# Mutating a nanobody against a Bacillales acyl-CoA thioesterase

The target, an acyl-CoA thioesterase from Bacillales: MAYSETTIEVRYAETDQMGVVYHANYLAWLEIGRKNFMDDLHLSYYEMEQEGYFMPVLDVSLHYVSPLRYGQNAVVRTWLKGYDGIRTIYGYEVRIEKTGHIALIGETKHACVRKDNFKPVAMRRVLKKWDNKYQELIKAGSEG

The starting binder, a 112-residue nanobody: EVQLVESGGGLVQAGGSLRLSCVASGITSLGLIMAWYRQPPGNERDWVATILGGRTGYADSVKGRFTVSRDNAKNTLYLQMNSLEPEDTATYYCWDADLEIWGQGTLVTVSS

In silico complex, binder last:
């Protein structure tokens, strides 16, 4: 299964009073991972928006396994978990770089809308470049 | 079980008004993107309106006449339909983008 990895240095400002990364800051890391995943596929949100579409996040699910702390690096692994031509689901795994322990398992769900009126649209109909690539990834993942 | 149930349809004279409701059950909240569609007799389902958080969008054929809104405390999506025309005759469906589910529909008949 194709995935992208992004290494993030934990910043002091991202930690909370308990000495661990504040739970909401993981969402920004997942976004970075998602962007890099698309970059690796030669896809971009900028191009999508120039074609007249937005890709809002409908749902986020996070499971916190182990804390990350200042002084550590996080590795964000991102992949396409699900795609049916209408909804896109990304999977995420955040690991502590040095130990390899899982810090977080996550999922985000997305749909596509027109920018001008928010009409829901199927990516398979309006964004052929994305559809072709994501269909390939899902078929490769289901074989494995 | 998660369900969407539309209501408020009926027979109305041209120029009249109706308010449709779509009540969600089995979930704690409506999805970020909710939409109304309609299926005229013998035709395909057409998009009518979307609510995305606090923003709304409308098909050209209904702009200025229809208003979509939501009440999150009641898990209810509304469609206010004013200045109804015979061409608005259809079964109206609500749709939740996150769950990808449809309601059973409510029939609106606009007589000339």
């Amino acid at each position: 299964m194709a995935y992208s990895e992004t290494t993030i240095e934990v910043r002091y400002a991202e930690t909370d009073q308990m000495g661990v990364v504040y739970h909401a800051n993981y969402l920004a890391w997942l976004e970075i991972g998602r962007k890099n995943f698309m970059d690796d596929l030669h896809l971009s949100y900028y191009e999508m928006e120039q074609e007249g579409y937005f890709m809002p996040v409908l749902d986020v699910s996070l499971h916190y396994v182990s804390p990350l702390r200042y002084g550590q690096n996080a590795v964000v692994r991102t992949w396409l978990k699900g795609y049916d031509g209408i909804r896109t689901i990304y999977g995420y795994e955040v690991r502590i770089e040095k130990t390899g322990h899982i810090a977080l398992i996550g999922e985000t769900k997305h749909a596509c809308v027109r920018k001008d009126n928010f009409k829901p649209v199927a990516m398979r109909r309006v964004l052929k470049k994305w559809d072709n690539k994501y269909q390939e990834l899902i078929k490769a993942g289901s074989e494995g | 079980e998660v369900q969407l149930v539309e209501s408020g349809g009926g027979l109305v004279q041209a120029g009249g008004s109706l308010r449709l409701s779509c009540v969600a059950s089995g979930i704690t909240s409506l999805g970020l993107i909710m939409a109304w569609y309609r299926q005229p007799p013998g035709n395909e389902r057409d998009w009518v309106a979307t609510i995305l958080g606090g923003r709304t969008g409308y098909a050209d054929s209904v702009k200025g006449r229809f208003t979509v809104s939501r009440d999150n405390a009641k898990n209810t999506l509304y469609l206010q339909m004013n200045s109804l025309e015979p061409e608005d005759t259809a079964t109206y469906y609500c749709w939740d983008a996150d769950l990808e589910i449809w309601g059973q529909g409510t029939l609106v008949t606009v007589s000339s």

The site on the target combined strand residues, including Leu58, Ile89 and Lys109, with loop residues, including Arg87, Ala111 and the stretch from Asn117 to Pro120. Numbering runs sequentially along each chain and follows no antibody scheme. Nothing was measured: all structures and outcomes here are computed predictions.

In the starting model, the binder's CDR2 gathered around target Phe118, with framework Trp47 against the neighboring target residues. Ile33 in CDR1 met target Leu58, while CDR3 reached target Arg87 and Pro120. Each mutant was made from the best design so far, called the parent, and compared with it.

1. With L52Y and R55S in CDR2, the binder's affinity was predicted to fall. Both positions still touched target Phe118, Tyr52 also reached target Pro56, and binder Asp98 gained a salt bridge to target Lys109. These contacts did not explain the decline, and neither mutation could be blamed alone. Both were dropped.

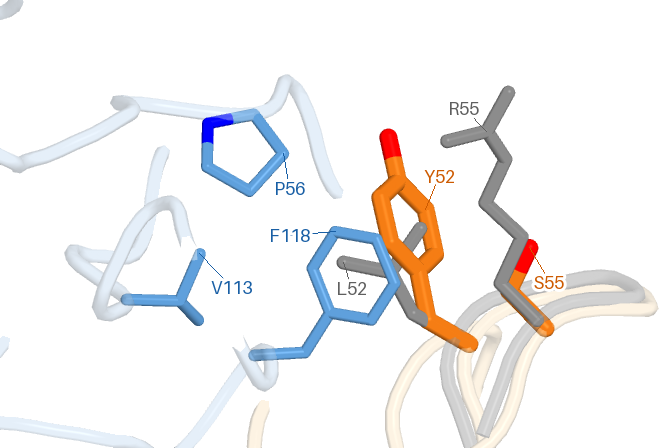
L52Y and R55S beside target Pro56, Val113 and Phe118, with old side chains in gray, new ones in orange and target residues in blue. Throughout, dashed lines are the polar contacts of just the one model drawn; the text counts only contacts that most of the models share.

2. G57M, in CDR2, was computed to be highly unfavorable for binding. Gly57 had grazed target Asn117 and Phe118, and the mutant could not be placed reliably on the target. Glycine has no side chain, so methionine may have lacked room. Gly57 stayed.

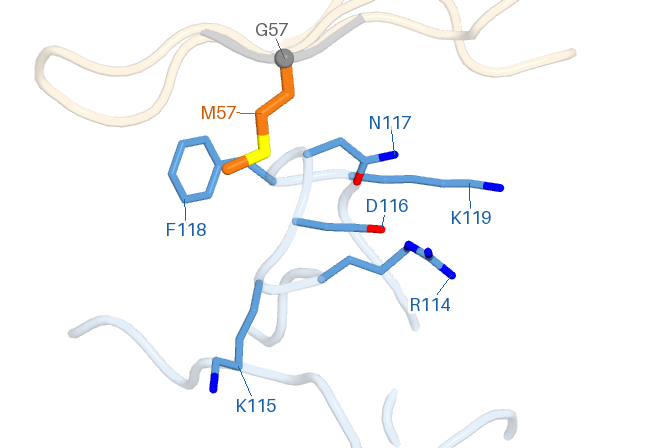
G57M laid onto the parent's pose, beside target residues Arg114 to Lys119.

3. Relative to the parent, L32I in CDR1 and D98W in CDR3 strengthened the predicted association. Ile32 rested against target Leu58, which Leu32 had only brushed. Asp98 had sat near the like charge of target Asp59; Trp98 kept its backbone hydrogen bond to target Arg87 and lay against target Leu58, Arg87, Ile89 and Lys109. Less repulsion and more buried nonpolar surface probably helped, though the credit could not be divided between the mutations. This mutant became the parent.

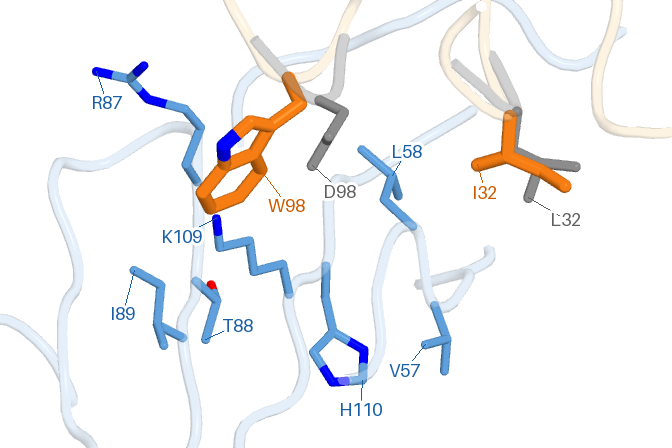
D98W and L32I with target Leu58, Arg87, Ile89 and Lys109.

4. Against the new parent, T50N in CDR2 was predicted to make a far poorer binder. Thr50 had both leaned on target Phe118 and hydrogen-bonded to its backbone. Asparagine can also form hydrogen bonds, but no dependable complex emerged, suggesting that threonine's shape and reach mattered. The mutation was discarded.

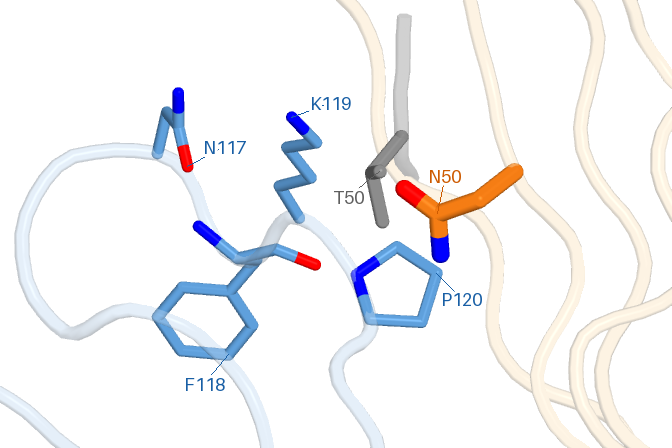
T50N beside target Asn117, Phe118, Lys119 and Pro120.

5. The next mutant carried T56L in CDR2; modelled binding was essentially preserved. Threonine and leucine alike only skimmed target Phe118, so the added hydrophobic surface apparently found little to cover. The parent was retained.

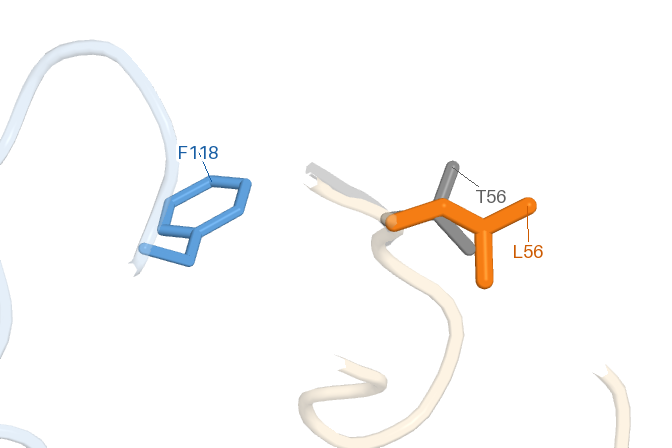
T56L beside target Phe118.

6. T50Y rendered the binder much less potent at binding, by prediction. The hydrogen bond and packing of Thr50 with target Phe118 gave way to an uncertain placement. A large aromatic ring probably could not fit so near the target backbone, and Thr50 stayed.

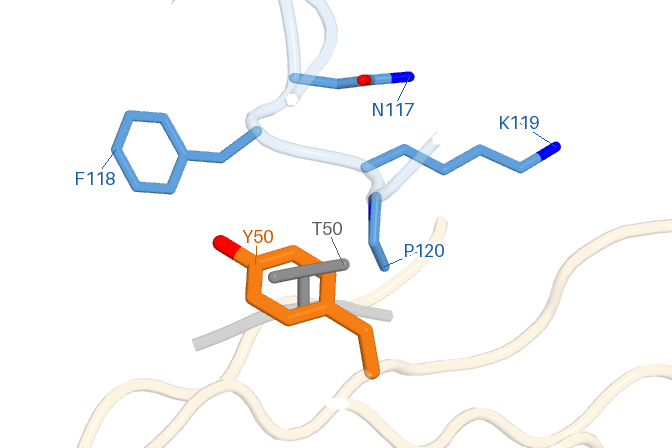
T50Y with target residues Asn117 to Pro120.

7. With G57P, the binder's affinity was expected to fall steeply. Where glycine had lightly touched target Asn117 and Phe118, proline yielded no trustworthy arrangement. Proline adds bulk and restricts the backbone, and either could have disturbed CDR2. It was not kept.

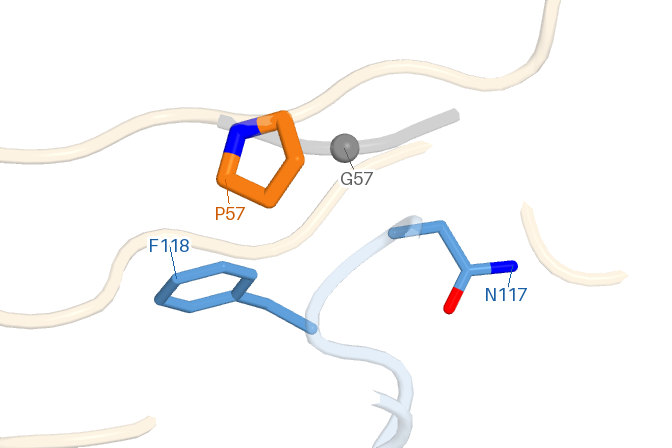
G57P beside target Asn117 and Phe118.

8. I33F, in CDR1, was about neutral for predicted binding. In the parent, Ile33 touched target Pro56 and Leu58. Phe33 kept Leu58 and reached target Ala111, Val113 and Pro120, but left Pro56, while binder Trp98 lost its own contact with Leu58. Gains and losses may have cancelled, and Ile33 was retained.

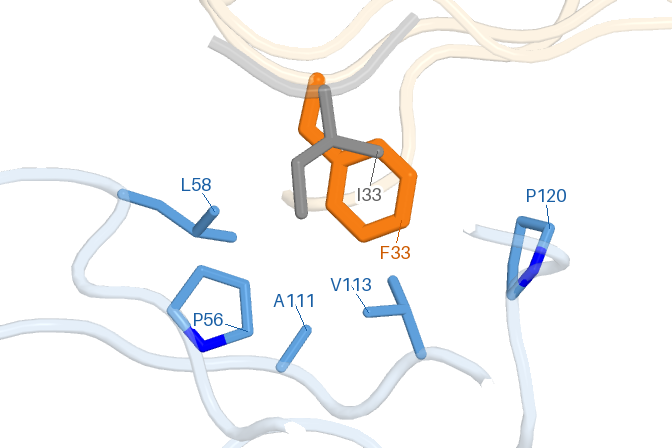
I33F among target Pro56, Leu58, Ala111, Val113 and Pro120.

9. Relative to the parent, G57R greatly weakened the computed association. Arginine is long, flexible and charged, yet like methionine and proline it left the docking unresolved. That pointed to a need for glycine itself beside target Asn117 and Phe118. The parent stood.

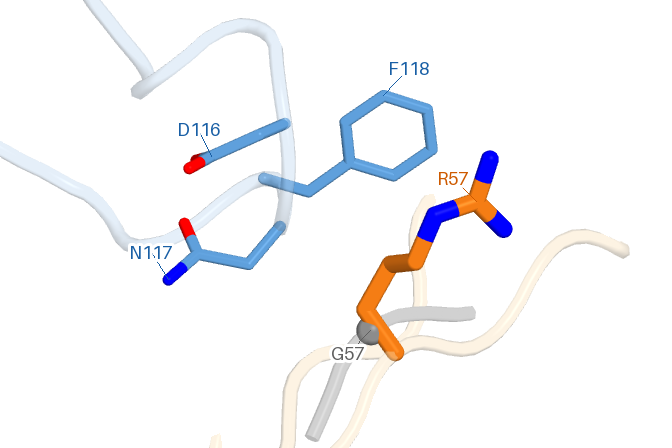
G57R beside target Asp116, Asn117 and Phe118.

10. Against the parent, A97L in CDR3 was predicted to make a better binder. Ala97 had made no consistent contact, whereas Leu97 reached target Ala111 and Pro120. The longer hydrophobic side chain plausibly filled space over this nonpolar patch, outweighing a lost contact between binder Glu100 and target Ile86. A97L was carried forward.

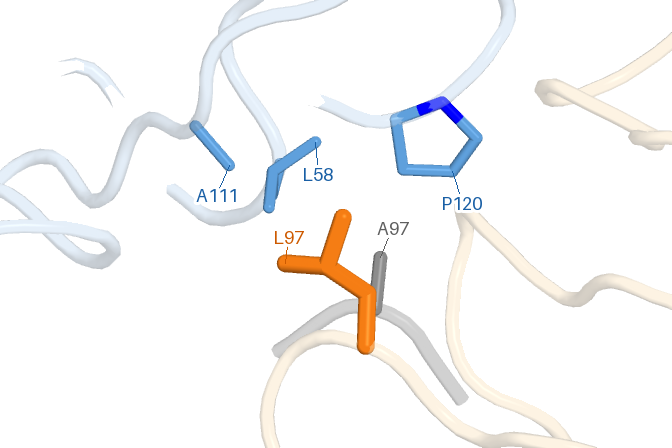
A97L with target Leu58, Ala111 and Pro120.

11. This mutant combined R55G in CDR2 with E100D in CDR3; predicted binding stayed about level. Gly55 retained only a trace of the contact Arg55 had made with target Phe118. The shorter Asp100 gave up packing and a salt bridge with target Arg87, but also escaped the like charge of target Asp84. Those effects may have offset each other, although the pairing obscured each mutation's share. Neither was kept.

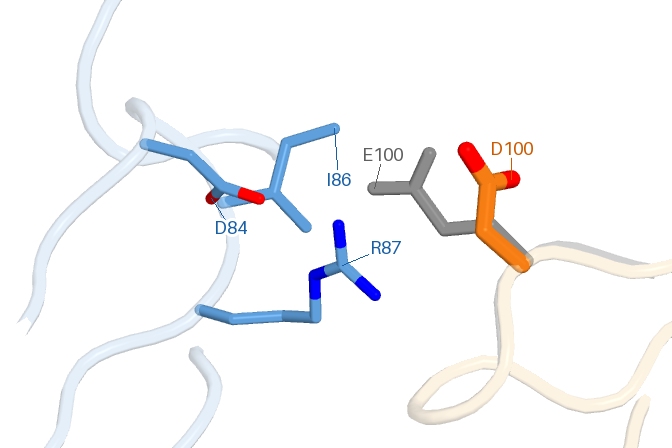
E100D near target Asp84, Ile86 and Arg87.

12. T50I and Y58H, both in CDR2, rendered the binder far less potent in the model. Thr50 had hydrogen-bonded to target Phe118 and Tyr58 had just reached target Asn117, but the mutant had no reliable binding mode. Isoleucine branches like threonine yet lacks its hydroxyl, a plausible cause, though His58 may have contributed. Both were dropped.

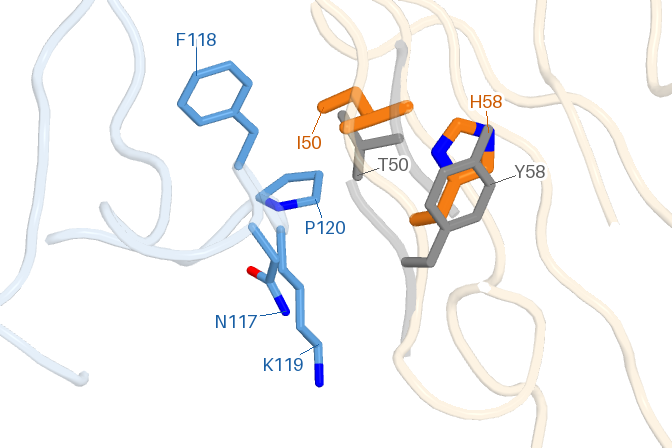
T50I and Y58H with target residues Asn117 to Pro120.

13. With L52S and R55Y, the binder's predicted affinity fell sharply. In the parent, Leu52 contacted target Pro56 and Phe118. The small, polar Ser52 kept only Phe118, and Tyr55 lost the hold Arg55 had on that ring. Thinner packing around Phe118 may have been responsible, but neither mutation was tested alone. The parent stood.

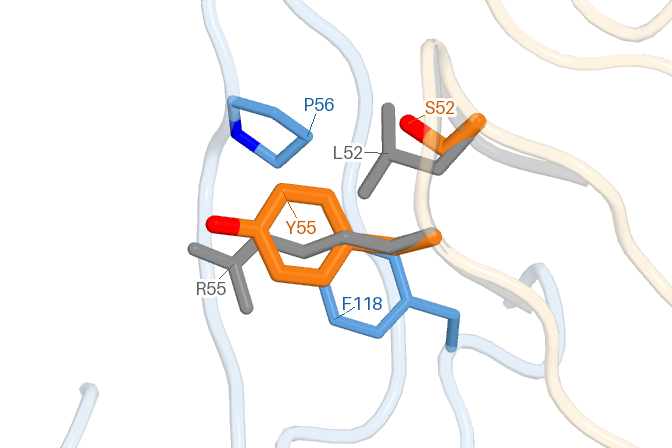
L52S and R55Y beside target Pro56 and Phe118.

14. W98V was computed to be strongly unfavorable for binding. Valine preserved the backbone hydrogen bond to target Arg87 and the contact with target Leu58, but lost the packing against target Arg87, Ile89 and Lys109. This single mutation suggested that being uncharged and hydrophobic was not enough, and that tryptophan's broad ring mattered. Trp98 stayed.

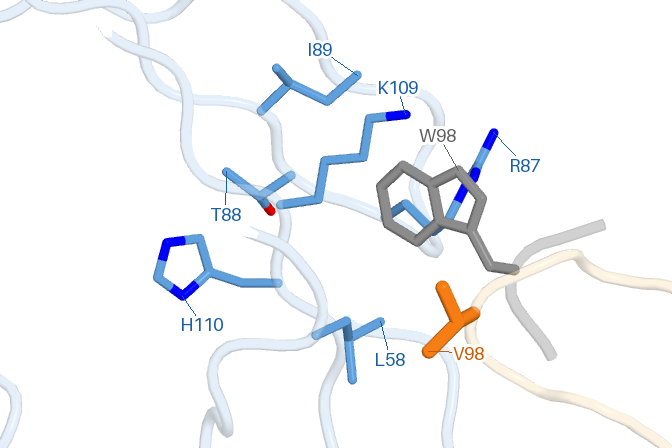
W98V with target Leu58, Arg87, Ile89 and Lys109.

15. G57R, now made in the parent carrying Leu97, again greatly weakened the predicted association. Glycine's light contact with target Asn117 and Phe118 once more gave way to an ill-defined complex. The added CDR3 packing evidently could not compensate, and Gly57 remained.

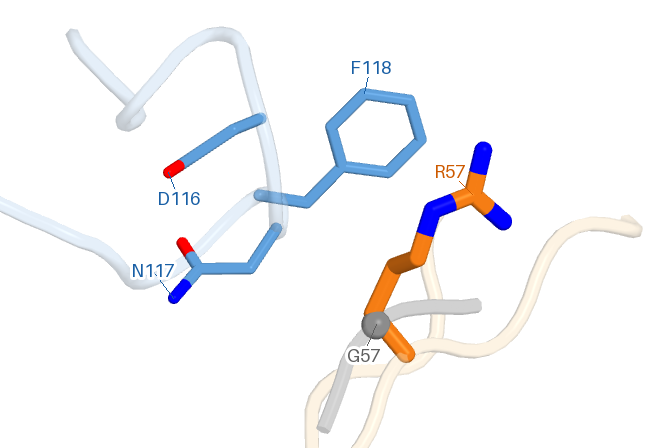
G57R near target Asp116, Asn117 and Phe118.

16. Against the parent, E100Q in CDR3 was predicted to make a better binder. Glu100 had formed a salt bridge with target Arg87 while lying close to the negative target Asp84. Glutamine, similar in length but neutral, still lay against Arg87. Relief from repulsion apparently outweighed the lost salt bridge, and unlike the earlier aspartate, glutamine sacrificed no packing. E100Q was kept.

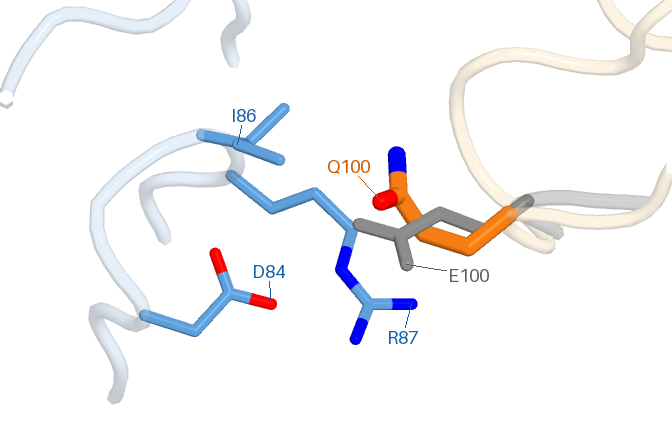
E100Q near target Asp84, Ile86 and Arg87.

The best design carried L32I, A97L, D98W and E100Q. It was predicted to bind far better than the starting nanobody, with a confidently modelled interface.

Its sequence: EVQLVESGGGLVQAGGSLRLSCVASGITSLGIIMAWYRQPPGNERDWVATILGGRTGYADSVKGRFTVSRDNAKNTLYLQMNSLEPEDTATYYCWDLWLQIWGQGTLVTVSS

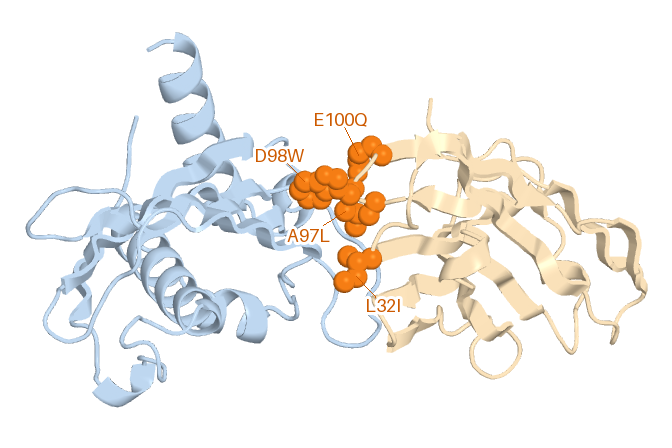
The whole final complex, with the target in pale blue, the binder in pale orange and side chains that differ from the start as orange spheres.

Against this target, the predictions favored a hydrophobic CDR3 without acidic side chains facing target Asp59 and Asp84. That meant leucine at binder position 97 over target Ala111 and Pro120, a broad tryptophan at 98 across target Leu58, Arg87, Ile89 and Lys109, and neutral glutamine at 100 against target Arg87. Binder Ile32 and Ile33 covered target Leu58, and phenylalanine was tolerated at 33. Binder Trp47 and Trp95 met target Pro120, though neither was varied.

Around target Phe118, the predictions favored the original CDR2: Thr50 with its hydrogen bond to the target backbone, glycine at 57, and probably leucine at 52, which was only changed alongside position 55. Binder positions 55 and 56 each accepted a substitution without gain. The changes to avoid were replacing Thr50, adding a side chain at 57 and shrinking Trp98.